Student: The target is a DUF6673 domain-containing protein from Thomasclavelia.

Target sequence: MSQRKWEYNGLEFEADFEDVNFLENYSKAMHKLSNSCKTMPKDGTDLERIKTLCNYYYEFFDDVFGTGTSITLFENKHNLRLYEEAFISLVNLNETANEQMLARRMSLQPKNRAQRRKNYQ

Starting minibinder sequence: SDFERLLEEMLEAFERQYERLKRRKRRFGDPDGNFFYADNLKVNADMIALLSSMLKAARRRRRRRRRR

Predicted complex (target, then binder):
Amino acid sequence: MSQRKWEYNGLEFEADFEDVNFLENYSKAMHKLSNSCKTMPKDGTDLERIKTLCNYYYEFFDDVFGTGTSITLFENKHNLRLYEEAFISLVNLNETANEQMLARRMSLQPKNRAQRRKNYQ
Amino acid sequence: SDFERLLEEMLEAFERQYERLKRRKRRFGDPDGNFFYADNLKVNADMIALLSSMLKAARRRRRRRRRR
């Protein structure tokens, strides 16, 4: 399975978690989303708060993939479930990419003493 | 309500994701403080806290409406 593409809802976007520029965009977008969630105003109706959260997601995908991404993905629908599903899908892809990179680094590092005993003297 | 049900479903999904992230971090360790894994955990936790706050407020309003 390609680690350089994110597929969601029949659409494809380039998501190369081995590319430094993409990783930087992802990290910055995550930090911005985190701060937005922590500082969301508590006043307002349920609908207003849902719209605010939808905007946070909208900005997130545009920050990661570029302006216009969120309109392509969500077609101006303010459906929090769609945003959540897309977000979780992208996190899963990043998680897989991170594990692959970490596994490569661990195979290149000296093994711990217990692991070396298991792997035969 | 439909709003509460939406929030409950979203919380369940994020809580499942958060537990999965924690298990994967424990499985691989945290050998160098890889901040990419930390970013995912942090946003997930912040989203859970936000959604939980919204759900608690909605449940409180529903209980008031049930009083007649």
């Amino acid at each position: 399975m390609s680690q350089r593409k994110w597929e969601y809802n029949g659409l494809e976007f380039e998501a190369d978690f081995e590319d430094v520029n993409f990783l930087e965009n992802y990290s910055k977008a995550m930090h911005k989303l985190s701060n937005s969630c922590k500082t969301m105003p508590k006043d307002g109706t349920d609908l207003e708060r849902i719209k605010t959260l939808c905007n946070y997601y909208y900005e997130f995908f545009d920050d990661v993939f570029g302006t216009g991404t969120s309109i392509t993905l969500f077609e101006n629908k303010h459906n929090l479930r769609l945003y959540e599903e897309a977000f979780i899908s992208l996190v899963n892809l990043n998680e897989t990419a991170n594990e692959q990179m970490l596994a490569r680094r661990m195979s290149l590092q000296p093994k711990n003493r217990a692991q070396r005993r298991k792997n035969y003297q | 309500s439909d709003f509460e049900r939406l929030l409950e479903e979203m919380l369940e999904a994020f809580e499942r994701q958060y537990e999965r992230l924690k298990r994967r971090k424990r499985r691989f360790g945290d050998p160098d403080g890889n901040f990419f894994y930390a970013d995912n955990l942090k946003v997930n936790a912040d989203m859970i806290a936000l959604l939980s706050s919204m759900l608690k407020a909605a449940r409180r309003r529903r209980r008031r409406r049930r009083r007649r």

Tutor: Every structure and binding call here comes from prediction rather than measurement.

Student: With the starting binder as the reference, does F14Y/F28M/V43K/D46T reduce its affinity for the target?

Tutor: Yes, predicted affinity drops sharply, so the reference stays. Binder V43 sits against the target's hydrophobic M30, L33 and F87; lysine loses the latter two and brings a charge to that patch. T46 gives up a hydrogen bond to target S34, while Y14 gains one to target Y57 and M28 keeps the old contacts. The lysine is a plausible culprit, but no mutation is isolated.

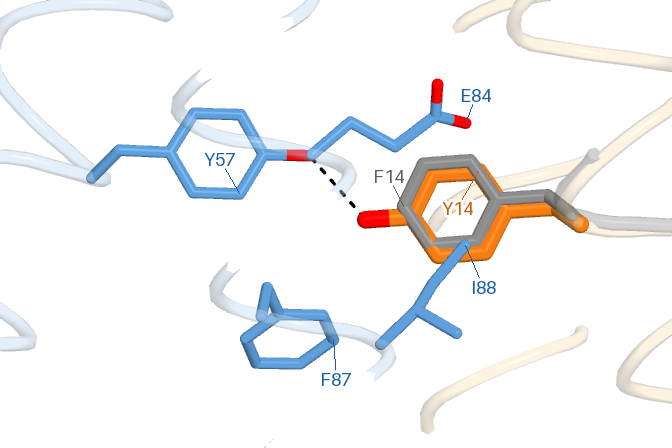
F14Y beside target Y57, E84, F87 and I88, with the old side chain gray, the new one orange and target residues blue. Dashes in these pictures mark polar contacts in a single prediction; the text follows the consensus of the predictions, so the two can differ.

Student: Should I prioritize F36S/S53E when choosing which binders to make?

Tutor: Yes, predicted binding rises, and this becomes the reference. Both mutations are on the binder's second helix. F36 leaned on target L23, whereas serine rests against Y26 and hydrogen-bonds to N94. Binder S53 had no lasting contact, but glutamate reaches target K42 and forms a salt bridge with R49. Either new polar pairing could account for the gain.

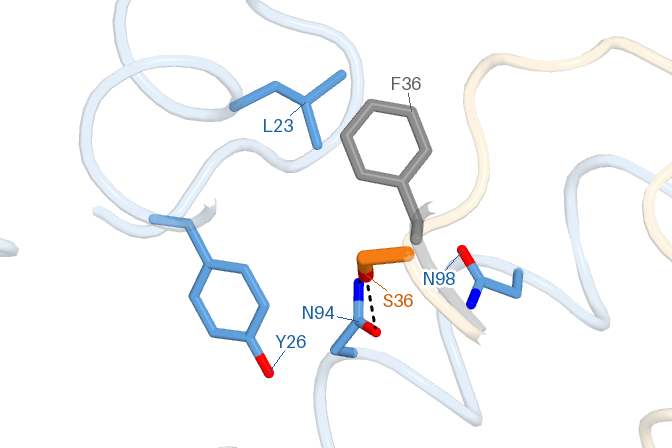
F36S with target L23, Y26, N94 and N98.

Student: Does M10A/F35Y/N40Y/E53N weaken binding?

Tutor: Yes, greatly, in the prediction. Alanine at binder position 10 hardly reaches target L80 and E84, which methionine covered. Binder N40 hydrogen-bonds to target Y26, N94 and E95; the bulkier tyrosine loses E95. Binder residue 35 moves from target N98 and M101 toward Y26, S27 and M30, and N53 trades the R49 salt bridge for a hydrogen bond. The damage may be shared.

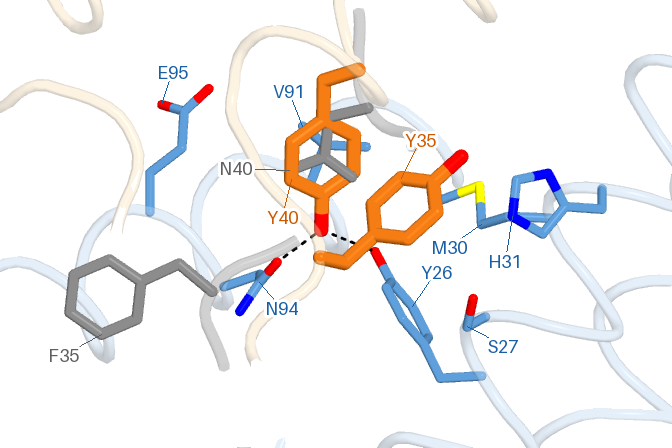
N40Y and F35Y near target Y26, S27, M30, N94 and E95.

Student: True or false: R24F/D39Y/M47N/E53D would cost the binder some of its binding.

Tutor: True, it is predicted to lose binding. Binder F24 cannot make arginine's salt bridges to target E95 and E99, and Y39 loses the hydrogen bonds to target S27 and H31. Binder M47 nestles among target L33, C37, L53 and Y57, but asparagine keeps only a hydrogen bond to Y57, probably a poor trade in such a greasy spot. D53 still pairs with target R49.

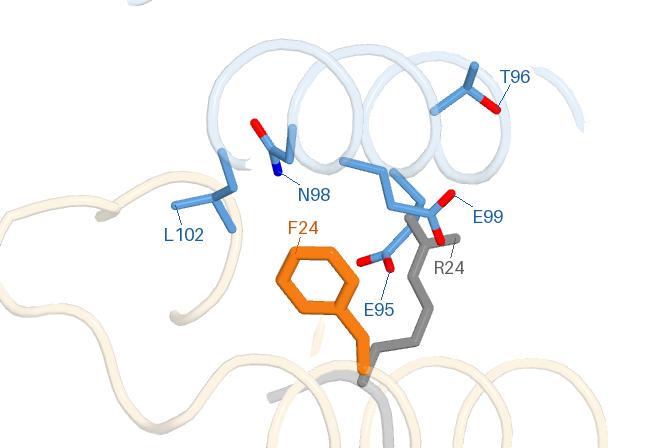
R24F with target E95, N98, E99 and L102.

Student: Does L21I/R24Y/D32Q/E53W reduce affinity?

Tutor: No, computed affinity is about the same, so the reference stays. That is despite binder positions 24, 32 and 53 all losing their salt bridges. Y24 still lies against target E99, Q32 hydrogen-bonds to R105, and W53 rests on K42 and R49. Binder I21 keeps target E95 but loses V91. Those charge pairs seem replaceable, perhaps because other contacts compensate.

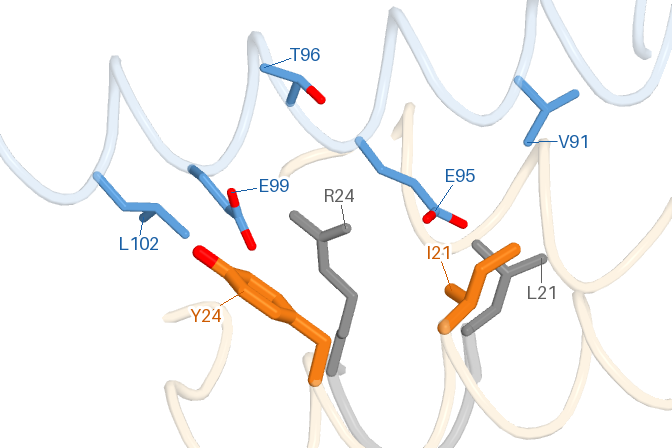
R24Y and L21I beside target V91, E95, E99 and L102.

Student: Should I prioritize Y18L/F28L?

Tutor: There is no particular reason to, as predicted binding is unchanged. Binder position 18 has no consistent target contact either way. Leucine at 28 keeps phenylalanine's contact with target L102 and adds E99, suggesting that an aromatic ring is optional there.

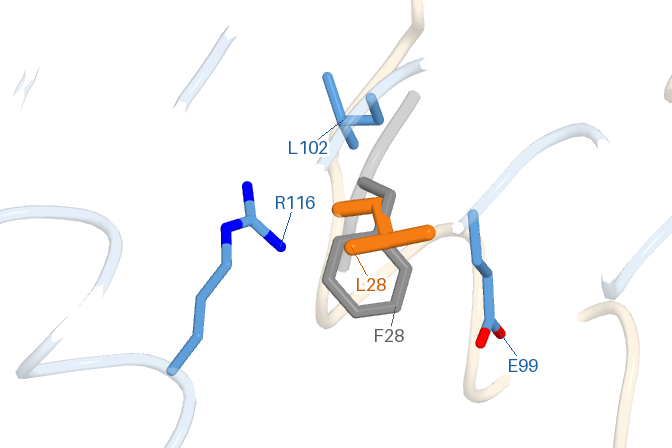
F28L with target E99, L102 and R116.

Student: Does F14M/R24K weaken binding?

Tutor: No, modelled binding looks unaffected. Methionine at binder position 14 covers target E84 and F87, as phenylalanine did, and also reaches I88. K24 preserves the salt bridges to target E95 and E99. Each replacement keeps the essential chemistry, one hydrophobic and the other positive.

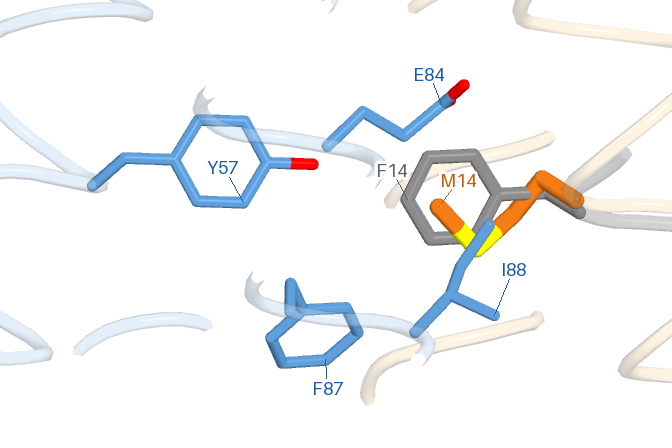
F14M among target Y57, E84, F87 and I88.

Student: True or false: F28M/R61M would cost some binding.

Tutor: False, binding is expected to hold. Binder M28 lies against target E99 and L102, much as leucine did. M61 gives up the salt bridge to target D46, so that pair looks dispensable, though a new one between binder R27 and target E99 might offset it.

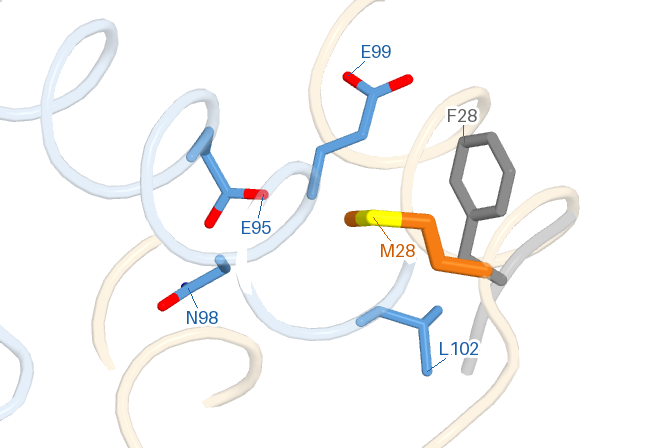
F28M near target E95, N98, E99 and L102.

Student: Does F3L/Y37M/D39E/R61K reduce affinity?

Tutor: No, the prediction leaves it about as is. Binder L3 still touches target D46 and I50, and K61 still pairs with that aspartate. Binder E39 keeps the hydrogen bond to target S27 but loses H31. M37 only grazes target E95, where tyrosine lay across E95 and N98, so that ring appears to contribute little.

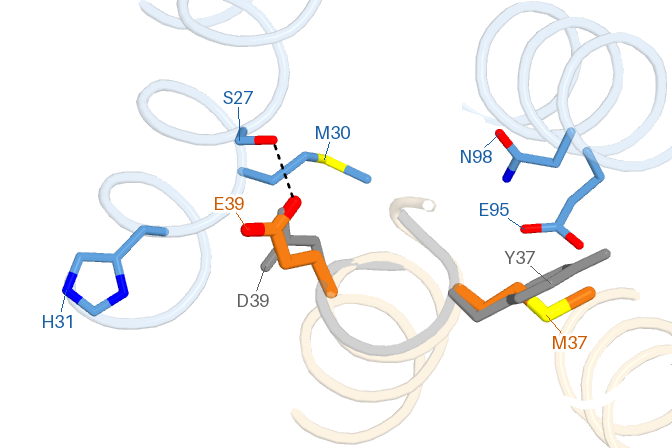
D39E and Y37M with target S27, M30, H31, E95 and N98.

Student: Should I prioritize Y37S/I48V?

Tutor: Not especially, since computed binding stays level. Serine at binder position 37 replaces the ring's packing on target E95 and N98 with hydrogen bonds to both, apparently an even exchange. Position 48 makes no regular contact with the target before or after.

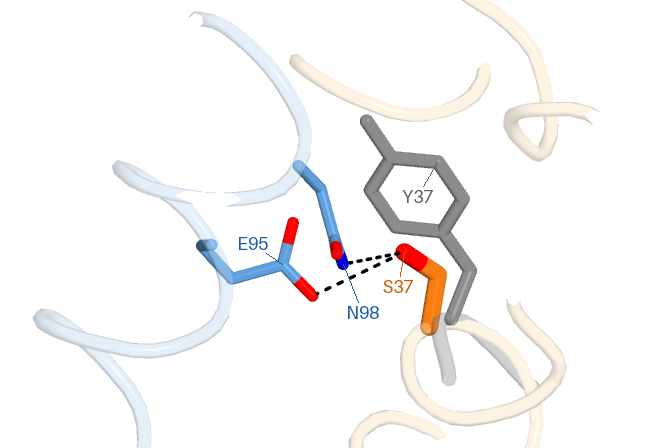
Y37S beside target E95 and N98.

Student: Does Q17V/P31D/F35Y/V43E weaken binding?

Tutor: Yes, it is predicted to. Binder E43 keeps valine's neighbours, but that puts a carboxylate against the target's M30, L33 and F87, where shedding water is probably costly. Binder V17 still touches target I88 but loses V91 and glutamine's hydrogen bonds. A new salt bridge from binder D31 to target R105 and a backbone hydrogen bond from Y35 to target N98 do not rescue the set.

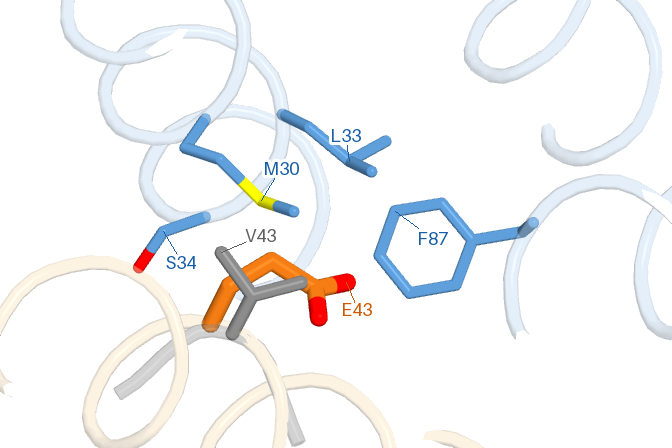
V43E against target M30, L33, S34 and F87.

Student: True or false: L6W/R24K/L51M/A58D would cost some binding.

Tutor: True, modelled binding falls. Binder K24 keeps both salt bridges and was tolerated earlier, so I suspect the others. W6 shifts from target R81 to L80, which binder M10 no longer touches, and M51 loses a faint contact with target L53. Binder D58 sits near the like-charged target D46 and pairs with R49, while binder E53 loses its own bridge to that arginine.

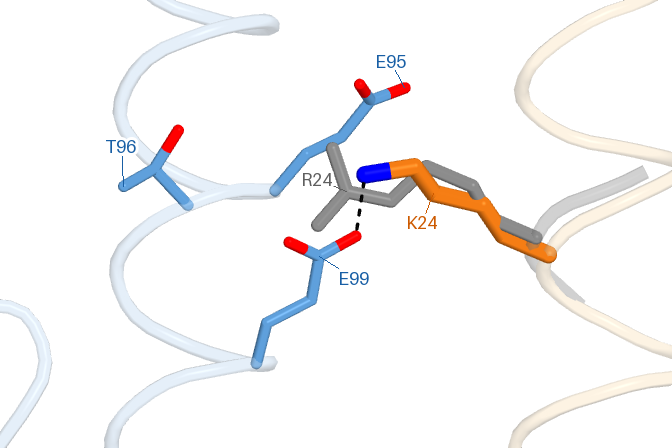
R24K with target E95, T96 and E99.

Student: Does M10L/R20E/F35L/K42E reduce affinity?

Tutor: No, expected affinity is essentially unchanged. Binder L10 keeps methionine's contacts with target L80 and E84 and adds R81. Binder E42 turns a repulsion from target K38 into a salt bridge, while E20 and L35 lose touch with the target. Gains and losses may cancel, or all may be minor.

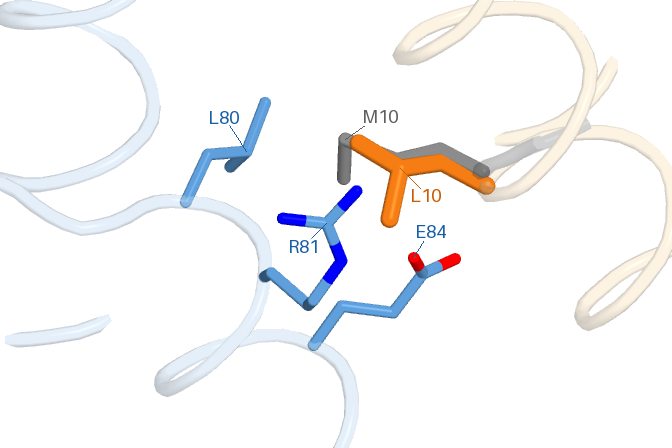
M10L beside target L80, R81 and E84.

Student: Should I prioritize F14M/Q17L/Y37S/M47I?

Tutor: Yes, predicted binding improves, and this is the new reference. Binder L17 gives up glutamine's hydrogen bonds but sets a fully hydrophobic side chain on target I88 and V91. Binder I47 keeps target Y57 and gains F87, leaving L33, C37 and L53. M14 again adds target I88, and S37 hydrogen-bonds to E95 and N98. F14M and Y37S each appeared in neutral trials, which points toward L17, I47 or the combination, possibly through a better fit around target F87 and I88.

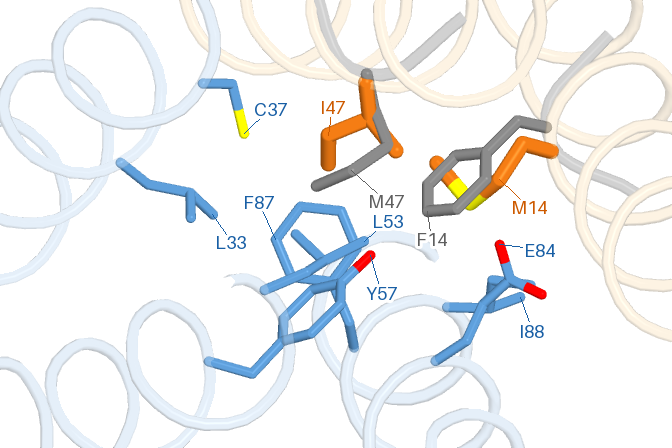
M47I and F14M with target L33, C37, L53, Y57, E84, F87 and I88.

Student: Does L6I/R24K weaken binding?

Tutor: Yes, the prediction is weaker than for the new reference. Binder L6 only brushed target R81, but with isoleucine that contact goes, as do the neighbouring E9 salt bridge and M10 contact with R81. Binder K24 keeps its bridge to target E99, though it leaves E95. I suspect the branched isoleucine unsettles this end of the first helix.

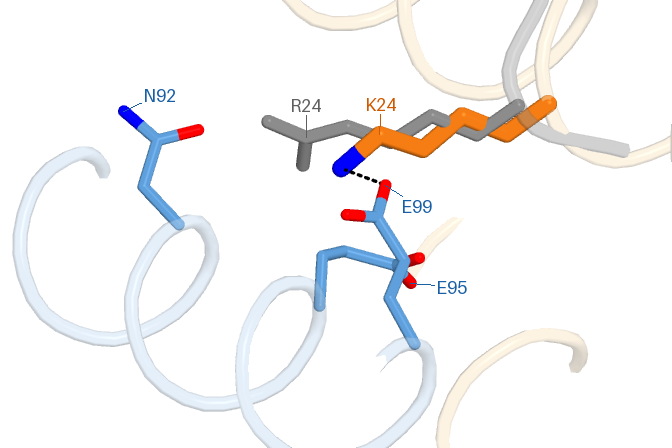
R24K near target N92, E95 and E99.

Student: True or false: F28Y/L51D would cost some binding.

Tutor: True, the predicted loss is large, and the binder shifts on the target. Binder L51 lies lightly against target L53, L80 and E84; aspartate puts a negative charge beside E84 and near two leucines. Y28 keeps target L102 and loses E99. Since position 28 has tolerated other replacements, the aspartate is the likelier cause.

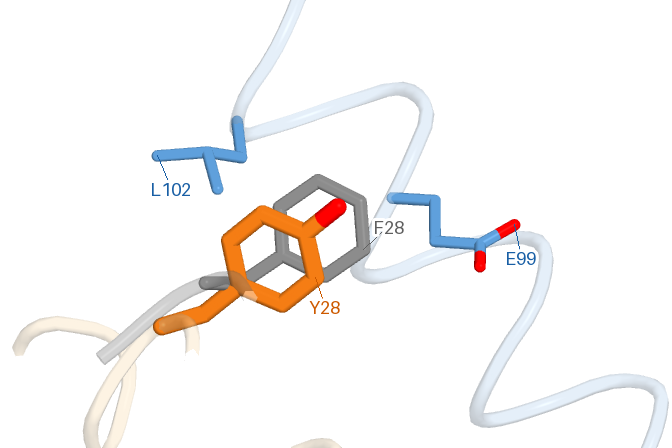
F28Y with target E99 and L102.

Student: Does L7G/E9Q/F35E/V43I reduce affinity?

Tutor: Yes, computed affinity falls. Binder Q9 loses the salt bridge to target R81, and M10 loses that arginine too. G7 and E35 give up faint contacts with target I50 and S27, and glycine may also destabilize the helix. Binder I43 keeps valine's contacts and adds target S34, so its contacts do not explain the drop.

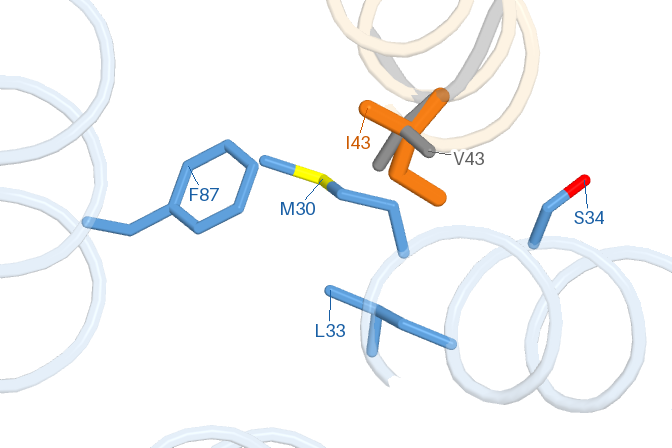
V43I against target M30, L33, S34 and F87.

Student: Should I prioritize E9Y/L17T/S37H/N40V?

Tutor: No, deprioritize it, as predicted binding declines. Binder V40 touches target Y26, M30 and V91 but cannot make asparagine's hydrogen bonds. H37 loses serine's bonds to target E95 and N98, and T17 scarcely reaches I88 and V91. Binder Y9 trades its salt bridge to target R81 for packing and a hydrogen bond to E85. Any of these could contribute.

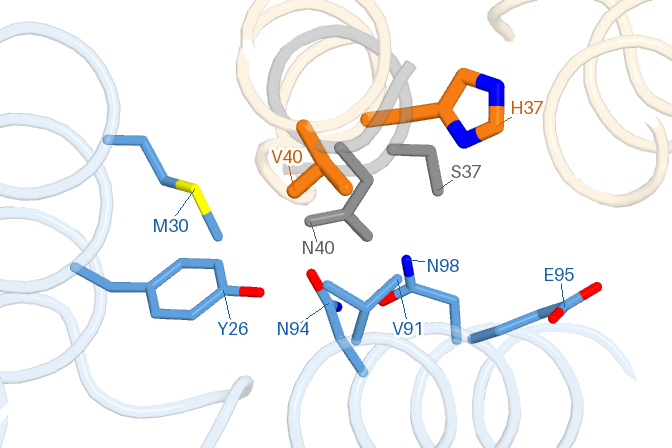
N40V and S37H with target Y26, M30, V91, N94, E95 and N98.

Student: Does R20K/R24K weaken binding?

Tutor: No, it looks unaffected in the prediction. Binder K20 gains a hydrogen bond to target N92, which arginine hardly touched, and K24 keeps the salt bridge to E99. This strengthens the suspicion that L6I drove the loss with L6I/R24K.

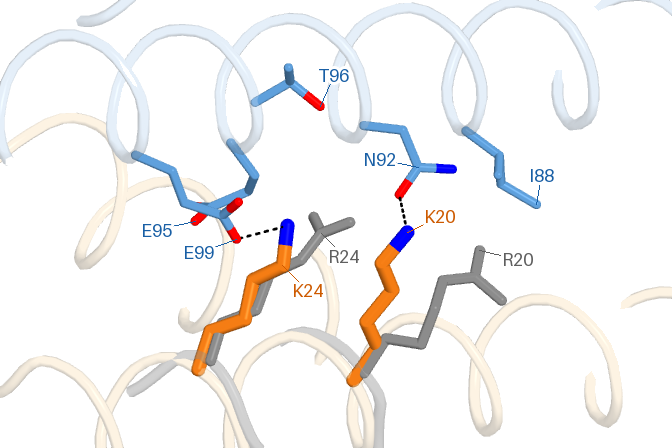
R24K and R20K near target N92, E95 and E99.

Student: Which design comes out best overall?

Tutor: The current reference, carrying F14M/Q17L/F36S/Y37S/M47I/S53E. It is predicted to bind better than the starting binder, with a confidently modelled interface.

Final sequence: SDFERLLEEMLEAMERLYERLKRRKRRFGDPDGNFSSADNLKVNADIIALLSEMLKAARRRRRRRRRR

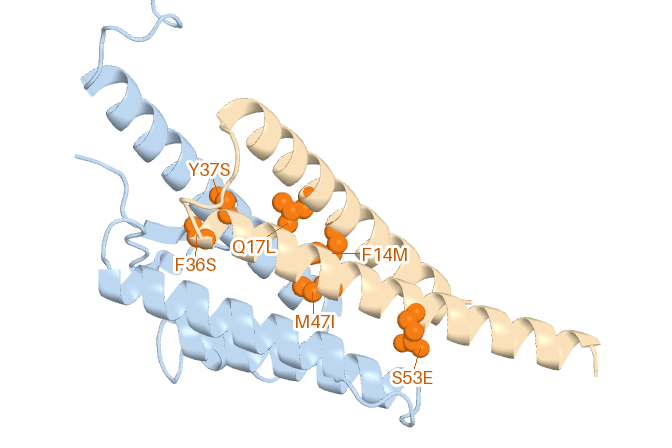
The final complex, with the target pale blue, the binder pale orange and side chains that differ from the start as orange spheres.

Student: What does this target want from a binder?

Tutor: The predictions favor a hydrophobic core, though mutations always came in groups, so single positions are inferences. Binder positions 10, 14 and 17 suit methionine or leucine along target L80, E84, F87, I88 and V91. Valine at 43 and isoleucine at 47 cover target M30, L33, Y57 and F87.

Beside that core, they favor small polar side chains: binder S36, S37 and N40 hydrogen-bonding to target Y26, N94, E95 and N98, and an acid at 39 facing S27. Binder L6 and E9 seem worth keeping near target R81. The salt bridges from binder 24, 53 and 61 look more negotiable, and position 28 accepts several hydrophobic residues.

They argue against a charge at binder position 43, an acid at 51 near target E84, a polar residue at 47, shrinking 10 or 17, and replacing N40 with tyrosine or valine.